Nanobody design against a bacterial MoaD/ThiS family protein

Target, a MoaD/ThiS family protein: MQEEQNITVFVKLYAILAKYAGVPIMHQPLRLEIPAGTRLLQLFERLGIPDDEVKTAFVNSTMQPPEYVLREGDHVGIFPPVGGGATEHSVCGII

Starting nanobody, numbered sequentially along the chain: QVQLAETGGGLVQPGGARTLSCAASESVTSLRFMGWYRQAPGKPRELVAEISRNGKTIYGDSLKGRFTISRDNAANTVNLQMNNLAPEDTALYYCNAGKLGGGYLTNYWGQGTQVTVSS

The two are predicted to dock like this:
Amino acid sequence: MQEEQNITVFVKLYAILAKYAGVPIMHQPLRLEIPAGTRLLQLFERLGIPDDEVKTAFVNSTMQPPEYVLREGDHVGIFPPVGGGATEHSVCGII
Amino acid sequence: QVQLAETGGGLVQPGGARTLSCAASESVTSLRFMGWYRQAPGKPRELVAEISRNGKTIYGDSLKGRFTISRDNAANTVNLQMNNLAPEDTALYYCNAGKLGGGYLTNYWGQGTQVTVSS
């Protein structure tokens, strides 16, 4: 039996990025089925989010680079650049 | 339900070239993305190339420079041009597409077309 060719991830788009979800914010996180081995940067493209509109992505509360390979059940938070500078939301939930 | 049909597979000598084509049952411009994956025996399925609705492309790490993905809106296909093929490119090549709606991204897969590189 072949392993599942798709994995499921849950994606929350913050602030101005919510427009790329295609649904009201109450319907987030988005439940996405993606091929196994999908990288985080592919996820941005599949959601239609331009690279320059993503500042930070968290996977299971850990900041991850665009090259991160997503895993079954990952919870992804995608954040845009904040206005006027590099303002950090430095607190990341332990969970 | 999106249906995908691959064509263009077959036997190729090392150094050769081949173009794979994937026809979609919906307009290729209505899909969020289309792309190609491949799977060699005993290996996991891996990304070959992907093209988004707005034309941006992403390639698998080991394939840069030899393979080119393109979209032909008139033919309603997504094509993979493969050049300088080597035995390690032998695999079953699958077309992949996705559609975002209602908070879900749904993946569709073709049946695959075999490319075999041997002398």
């Amino acid at each position: 039996m072949q392993e599942e060719q798709n994995i499921t991830v849950f994606v929350k788009l913050y602030a101005i990025l919510a427009k790329y979800a295609g649904v009201p914010i109450m319907h987030q996180p988005l439940r996405l089925e993606i091929p196994a081995g999908t990288r985080l940067l592919q996820l941005f493209e599949r959601l239609g989010i331009p690279d320059d509109e993503v500042k930070t992505a968290f996977v299971n509360s850990t900041m991850q680079p665009p090259e991160y390979v997503l895993r079954e059940g990952d919870h992804v938070g995608i954040f845009p650049p904040v206005g006027g500078g590099a303002t950090e939301h430095s607190v990341c939930g332990i969970i | 339900q999106v249906q995908l049909a691959e064509t263009g597979g077959g036997l190729v000598q090392p150094g050769g070239a081949r173009t794979l084509s994937c026809a979609a049952s919906e307009s290729v411009t209505s899909l969020r993305f289309m792309g190609w994956y491949r799977q060699a025996p005993g290996k996991p399925r891996e990304l070959v190339a992907e093209i988004s609705r707005n034309g941006k492309t992403i390639y698998g790490d080991s394939l840069k420079g030899r393979f080119t993905i393109s979209r032909d809106n008139a033919a309603n296909t997504v094509n993979l041009q493969m050049n300088n093929l080597a035995p390690e490119d032998t695999a079953l090549y699958y077309c992949n597409a996705g559609k975002l709606g209602g908070g879900y991204l749904t993946n569709y897969w073709g049946q695959g077309t075999q490319v075999t590189v041997s002398s």

All structures and outcomes here are computed predictions, not experimental measurements.

1. What does S52K, in the binder's CDR2, do? Prediction: the variant is expected to be a weaker binder. Neither it nor the starting design settles into a reliable pose, so contacts cannot explain the loss. The start remains the running best.

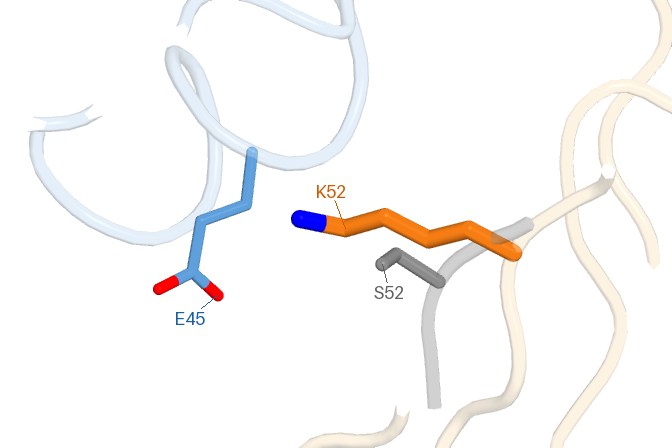
S52K near target Glu45, with the old side chain gray, the new one orange and target residues blue. These views use one predicted model apiece and draw its polar contacts as dashes; the text follows the consensus of the predictions, so the two can differ.

2. What about S30N, in CDR1? Prediction: binding stays about the same. Asn30 finds no lasting partner on the target, and the change is not kept.

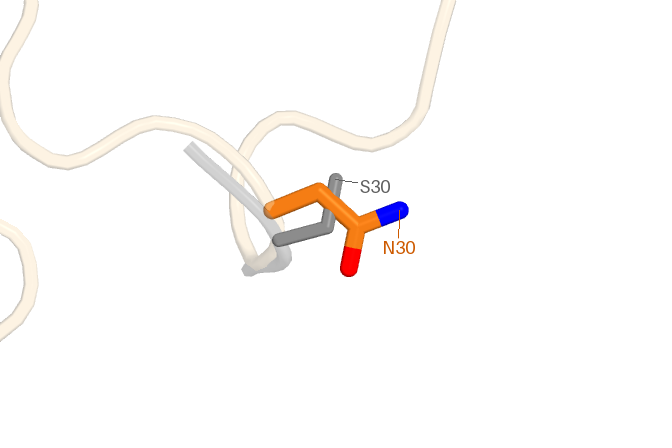
S30N, with no target residue near enough to draw.

3. Suppose F33D/L105K puts charges into CDR1 and CDR3? Prediction: a loss. Two hydrophobic side chains go at once and the pose remains uncertain, so neither change can be singled out.

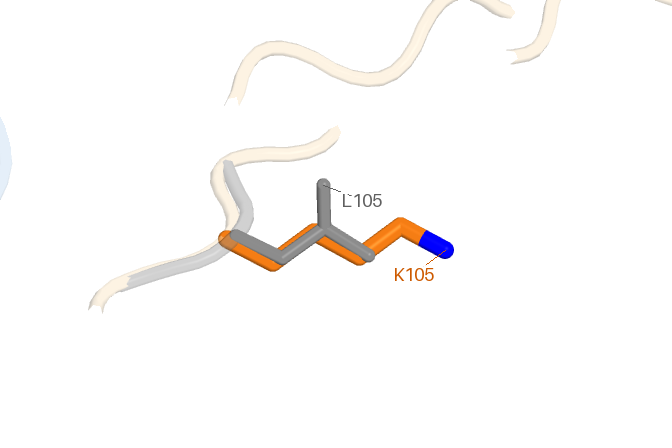
L105K, with the old binder overlaid on the new pose and no target residue close enough to show.

4. How does I58K, in CDR2, fare? Prediction: this is expected to be a weaker binder. A branched hydrophobic side chain becomes a flexible, charged one, but without a dependable pose the reason is unclear.

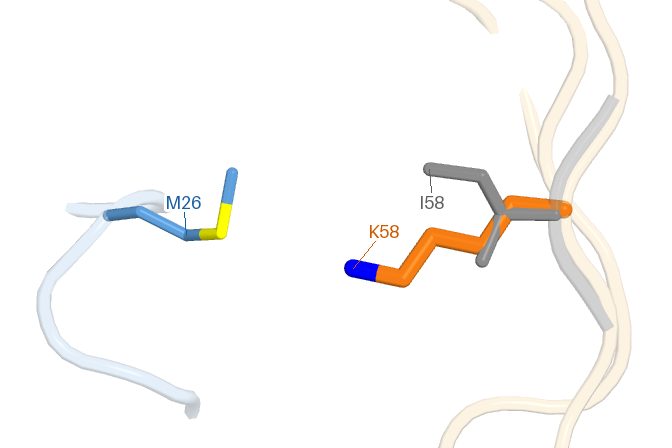
I58K near target Met26, with the old binder overlaid on the new pose.

5. What follows from Y104T, in CDR3? Prediction: a large gain, making this the running best. The model now places the binder on the target, although Thr104 itself only grazes target Arg31. Its neighbours Gly103 and Leu105 form backbone hydrogen bonds with the target strand carrying Arg31 and Glu33. Threonine favors extended backbones, so it may help the loop pair with that strand, or tyrosine may simply have been in the way.

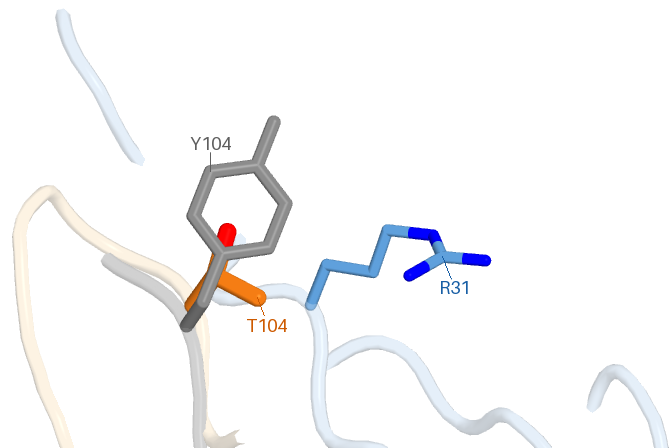
Y104T beside target Arg31.

6. What happens with F33Y/N107K, in CDR1 and CDR3? Prediction: the variant is expected to be a much weaker binder, and its pose becomes uncertain. Binder Phe33 had rested against target Arg46. Binder Asn107 had hydrogen-bonded to target Asn6, made a backbone hydrogen bond to Glu33, and packed against Glu33 and Pro35. Either the added hydroxyl or the long, charged lysine could upset this arrangement.

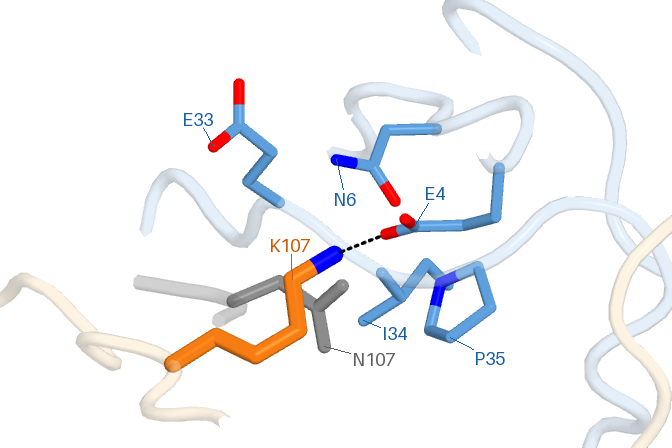
N107K among target Glu4, Asn6, Glu33, Ile34 and Pro35.

7. What if E50D shortens an acidic side chain in CDR2? Prediction: little difference. Binder Glu50 forms a salt bridge with Arg46 and a hydrogen bond with Gln42, both on a target helix. Asp50 keeps the bridge but loses that hydrogen bond and sits near the like charge of target Glu45. Other contacts come and go, perhaps balancing out. Glu50 stays.

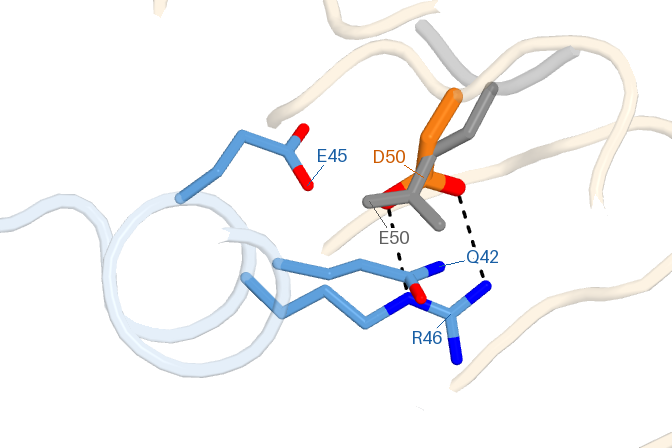
E50D facing target Gln42, Glu45 and Arg46.

8. And K56R, one positive residue for another in CDR2? Prediction: binding is essentially unchanged. Lys56 forms salt bridges with target Glu45 and Asp51. Arg56 keeps only the first, and binder Ile58 loses its packing against target Leu41. Those contacts appear dispensable here, and the running best retains lysine.

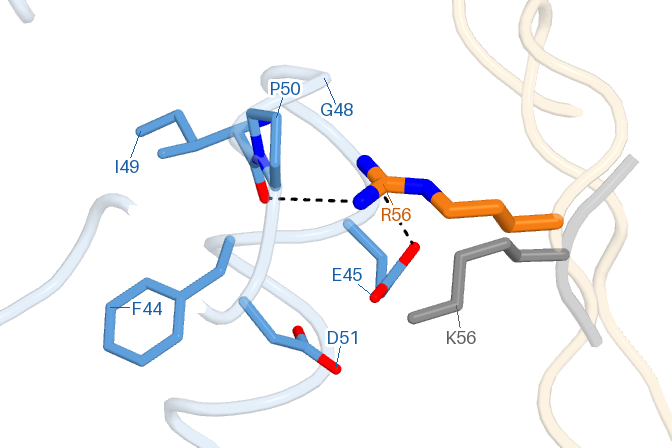
K56R near target Phe44, Glu45, Gly48, Ile49, Pro50 and Asp51.

9. What does G103Y do in CDR3? Prediction: the variant is expected to be a stronger binder, and it becomes the running best. Glycine offered only a backbone hydrogen bond to target Arg31. Tyr103 preserves it and lays its ring against target Val23, Gln28 and Leu30, while binder Arg32 gains a hydrogen bond to the backbone of target Tyr20. Covering this partly hydrophobic patch is the likely benefit.

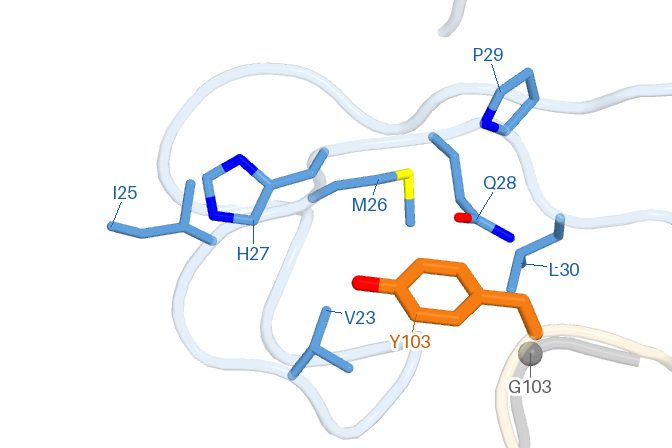
G103Y beside the target stretch from Val23 to Leu30.

10. How does the CDR3 pair Y103L/T106K compare? Prediction: a loss. Leu103 keeps the backbone bond and still meets target Gln28 and Leu30, but no longer Val23. Lys106, like threonine before it, only brushes target Glu33 and forms no salt bridge. This variant alone cannot say which change is responsible.

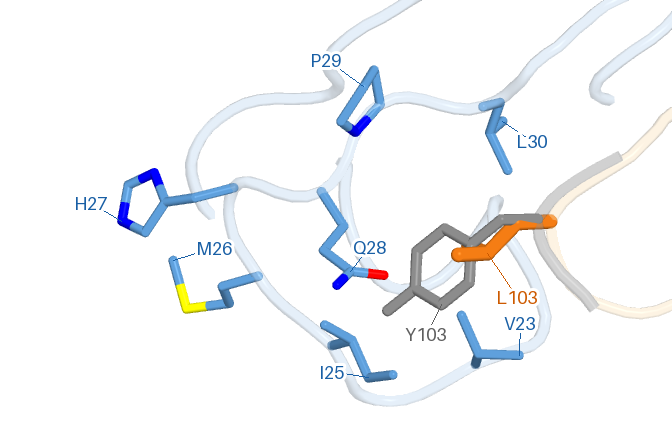
Y103L near target Val23, Gln28 and Leu30, in the variant that also carries T106K.

11. What about Y103L by itself? Prediction: again a weaker binder is expected, so the leucine is enough to cause a loss. This time it touches the same target residues as tyrosine, Val23, Gln28 and Leu30, and keeps the bond to Arg31. The contacts therefore do not explain the difference, though a broad, flat ring may cover the patch more fully. Tyr103 stays.

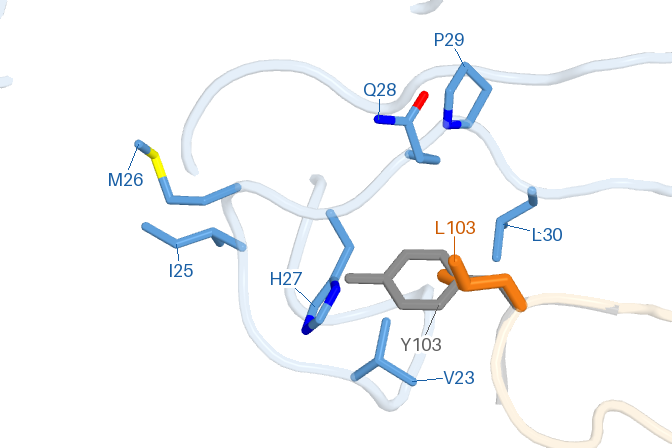
Y103L alone, near target Val23, Gln28 and Leu30.

12. Where does E50L/N54D, in CDR2, lead? Prediction: to a large loss. Leu50 cannot form the salt bridge with target Arg46 and hardly reaches it, while position 54 loses its faint contact with target Gly48. Binder Lys56 also lets go of target Glu45, and binder Arg45 loses its hydrogen bond to target Gln5. Since Asp50 kept the bridge and was tolerated, removing the acid is a plausible cause, but N54D may contribute.

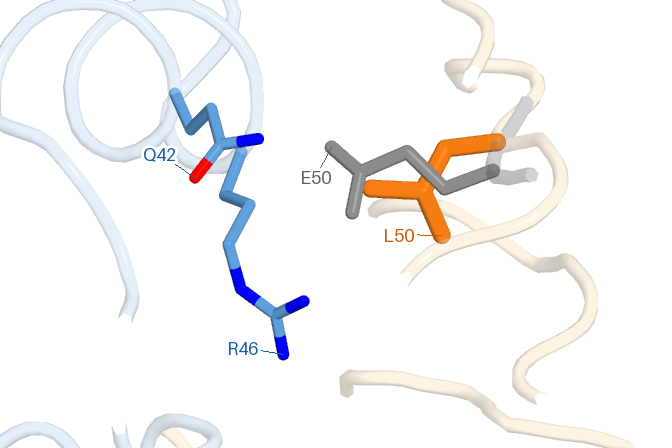
E50L facing target Gln42 and Arg46.

13. What does F33D do on its own, in CDR1? Prediction: the variant is expected to be a weaker binder. Asp33 still packs against target Arg46, as phenylalanine did, and adds a salt bridge. Meanwhile, Arg46 trades its hydrogen bond with binder Tyr37 for one with binder Asn96. With binder Glu50 already pairing with this arginine, a second acid may not repay the cost of shedding its water.

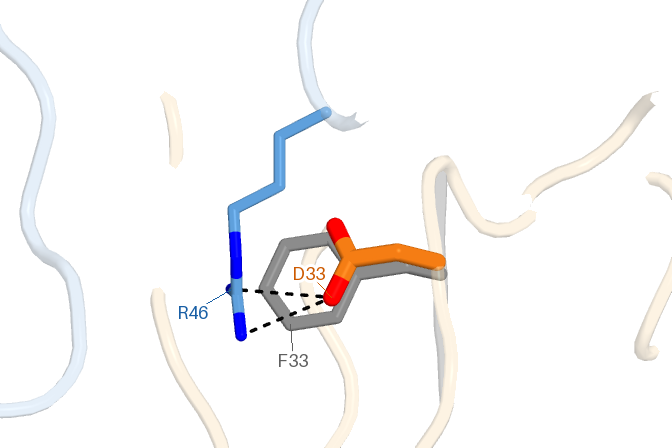
F33D against target Arg46.

14. What comes of G101T/L105M, both in CDR3? Prediction: a gain, and this becomes the running best. Position 101 has no stable target contact before or after. Met105, like leucine, packs against target Leu32 and forms backbone hydrogen bonds with Arg31 and Glu33. Elsewhere, binder Glu50 gains packing against target Gln42, while binder Lys56 loses both salt bridges and Asn107 its bond to target Asn6. The contacts give no clear explanation. Threonine might stiffen the loop or methionine might fit better, but neither is tested alone.

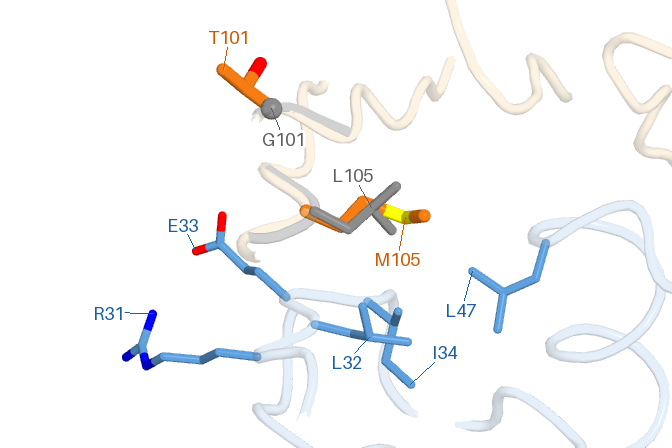
G101T/L105M with target Arg31, Leu32, Glu33, Ile34 and Leu47.

15. What if F33A trims the CDR1 ring to a methyl group? Prediction: no appreciable change. Ala33 still touches target Arg46, binder Arg32 now packs against it too, and binder Tyr37 moves its hydrogen bond to target Gln42. The ring thus seems unnecessary, suggesting that the trouble with Asp33 lies in its charge more than its size. Phe33 is retained.

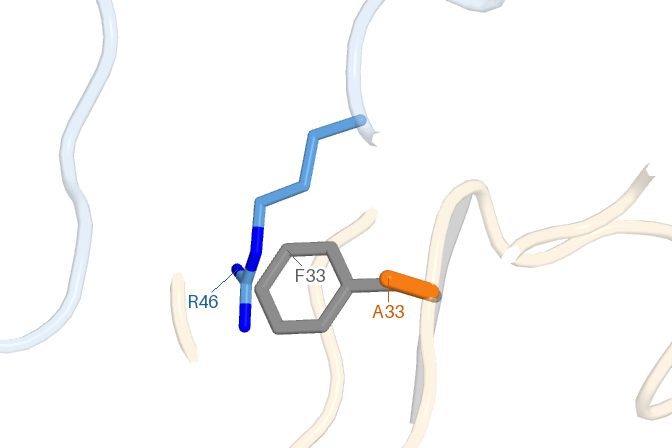
F33A against target Arg46.

16. How does Y103L/N107M, in CDR3, fare? Prediction: a much weaker binder is expected. Leu103 touches target Ile25 in place of Val23. Met107 keeps asparagine's contacts and adds target Ile34, while binder Trp109 loses its packing against target Gln5. Binder Lys56 regains its salt bridges, without rescuing the variant. Y103L alone gave a smaller loss in an earlier design, so Met107 may add to the damage, though it is never isolated.

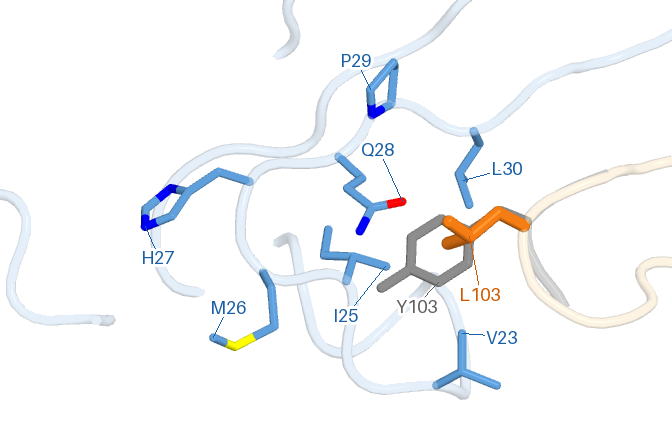
Y103L near target Ile25, Gln28 and Leu30, in the variant that also carries N107M.

17. What does R32N do in CDR1? Prediction: binding holds roughly level. Binder Arg32 hydrogen-bonds to the backbone of target Tyr20 and Leu47, whereas the shorter Asn32 bonds to the backbone of target Arg46. A neutral hydrogen-bonding group apparently serves as well as a charged one. The change is not carried forward.

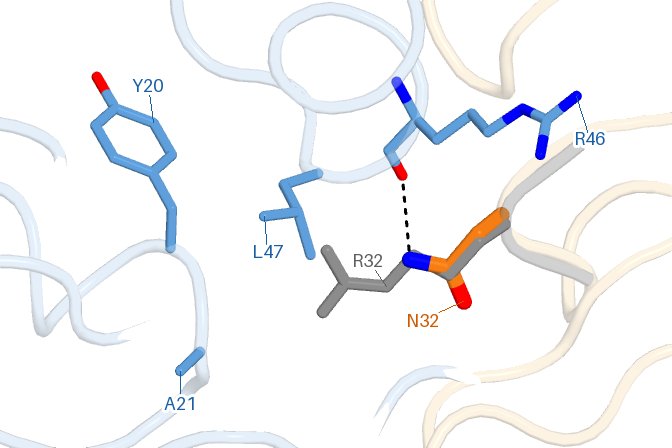
R32N near target Tyr20, Ala21, Arg46 and Leu47.

18. What about Y103H/T106I, in CDR3? Prediction: a loss. His103 keeps tyrosine's contacts and adds a hydrogen bond to target Gln28, while Ile106, like threonine, only skims target Glu33. Binder Lys56 and Asn107 recover bonds to target Asp51 and Asn6, respectively. The smaller, more polar ring may cover the patch less well, but the contacts do not show this, and T106I could share the responsibility.

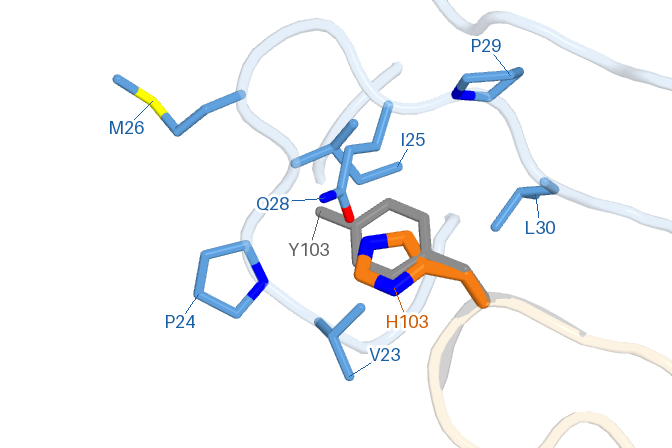
Y103H beside the target stretch from Val23 to Leu30.

The best design overall is variant 14, which carries G101T/G103Y/Y104T/L105M. It has a confidently modelled interface and is expected to be a far stronger binder than the start.

Final sequence: QVQLAETGGGLVQPGGARTLSCAASESVTSLRFMGWYRQAPGKPRELVAEISRNGKTIYGDSLKGRFTISRDNAANTVNLQMNNLAPEDTALYYCNAGKLTGYTMTNYWGQGTQVTVSS

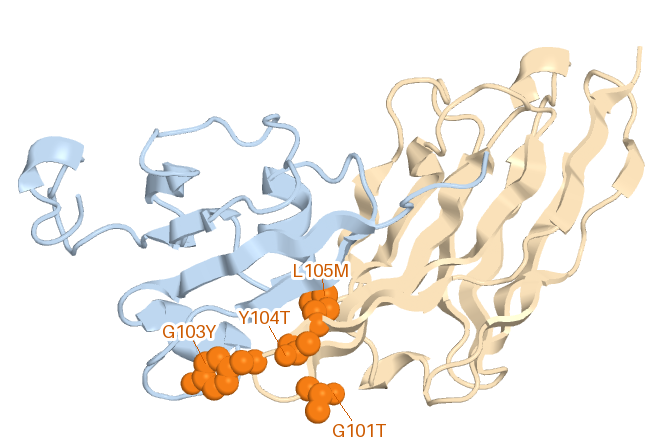
The whole final complex, with the target pale blue, the binder pale orange and side chains that differ from the start as orange spheres.

What does this target want from a binder? The predictions favor a CDR3 that pairs its backbone with the target strand at Arg31 and Glu33. Threonine in place of tyrosine at binder position 104 gives the decisive predicted gain. Tyrosine is preferred at 103, covering target Val23, Gln28 and Leu30, and a hydrophobic side chain at 105 lies against target Leu32, with Met105 favored in combination with Thr101. Binder Asn107 and Trp109 extend the interface to target Asn6 and Pro35.

Along the target helix, the predictions favor an acid at binder position 50, glutamate or aspartate, opposite Arg46. Binder Tyr37 also bonds to that arginine, Ile58 packs against target Leu41, Gln42 and Glu45, and Asp61 pairs with target Arg39 nearby. There is latitude at binder position 32 (arginine or asparagine), 33 (phenylalanine or alanine) and 56 (lysine or arginine).

The predictions argue against Asp33 and Leu103 in the binder and, less certainly because they appear only in pairs, against Leu50, His103 and a long side chain at 107. An extra salt bridge or hydrogen bond does not by itself bring a predicted gain.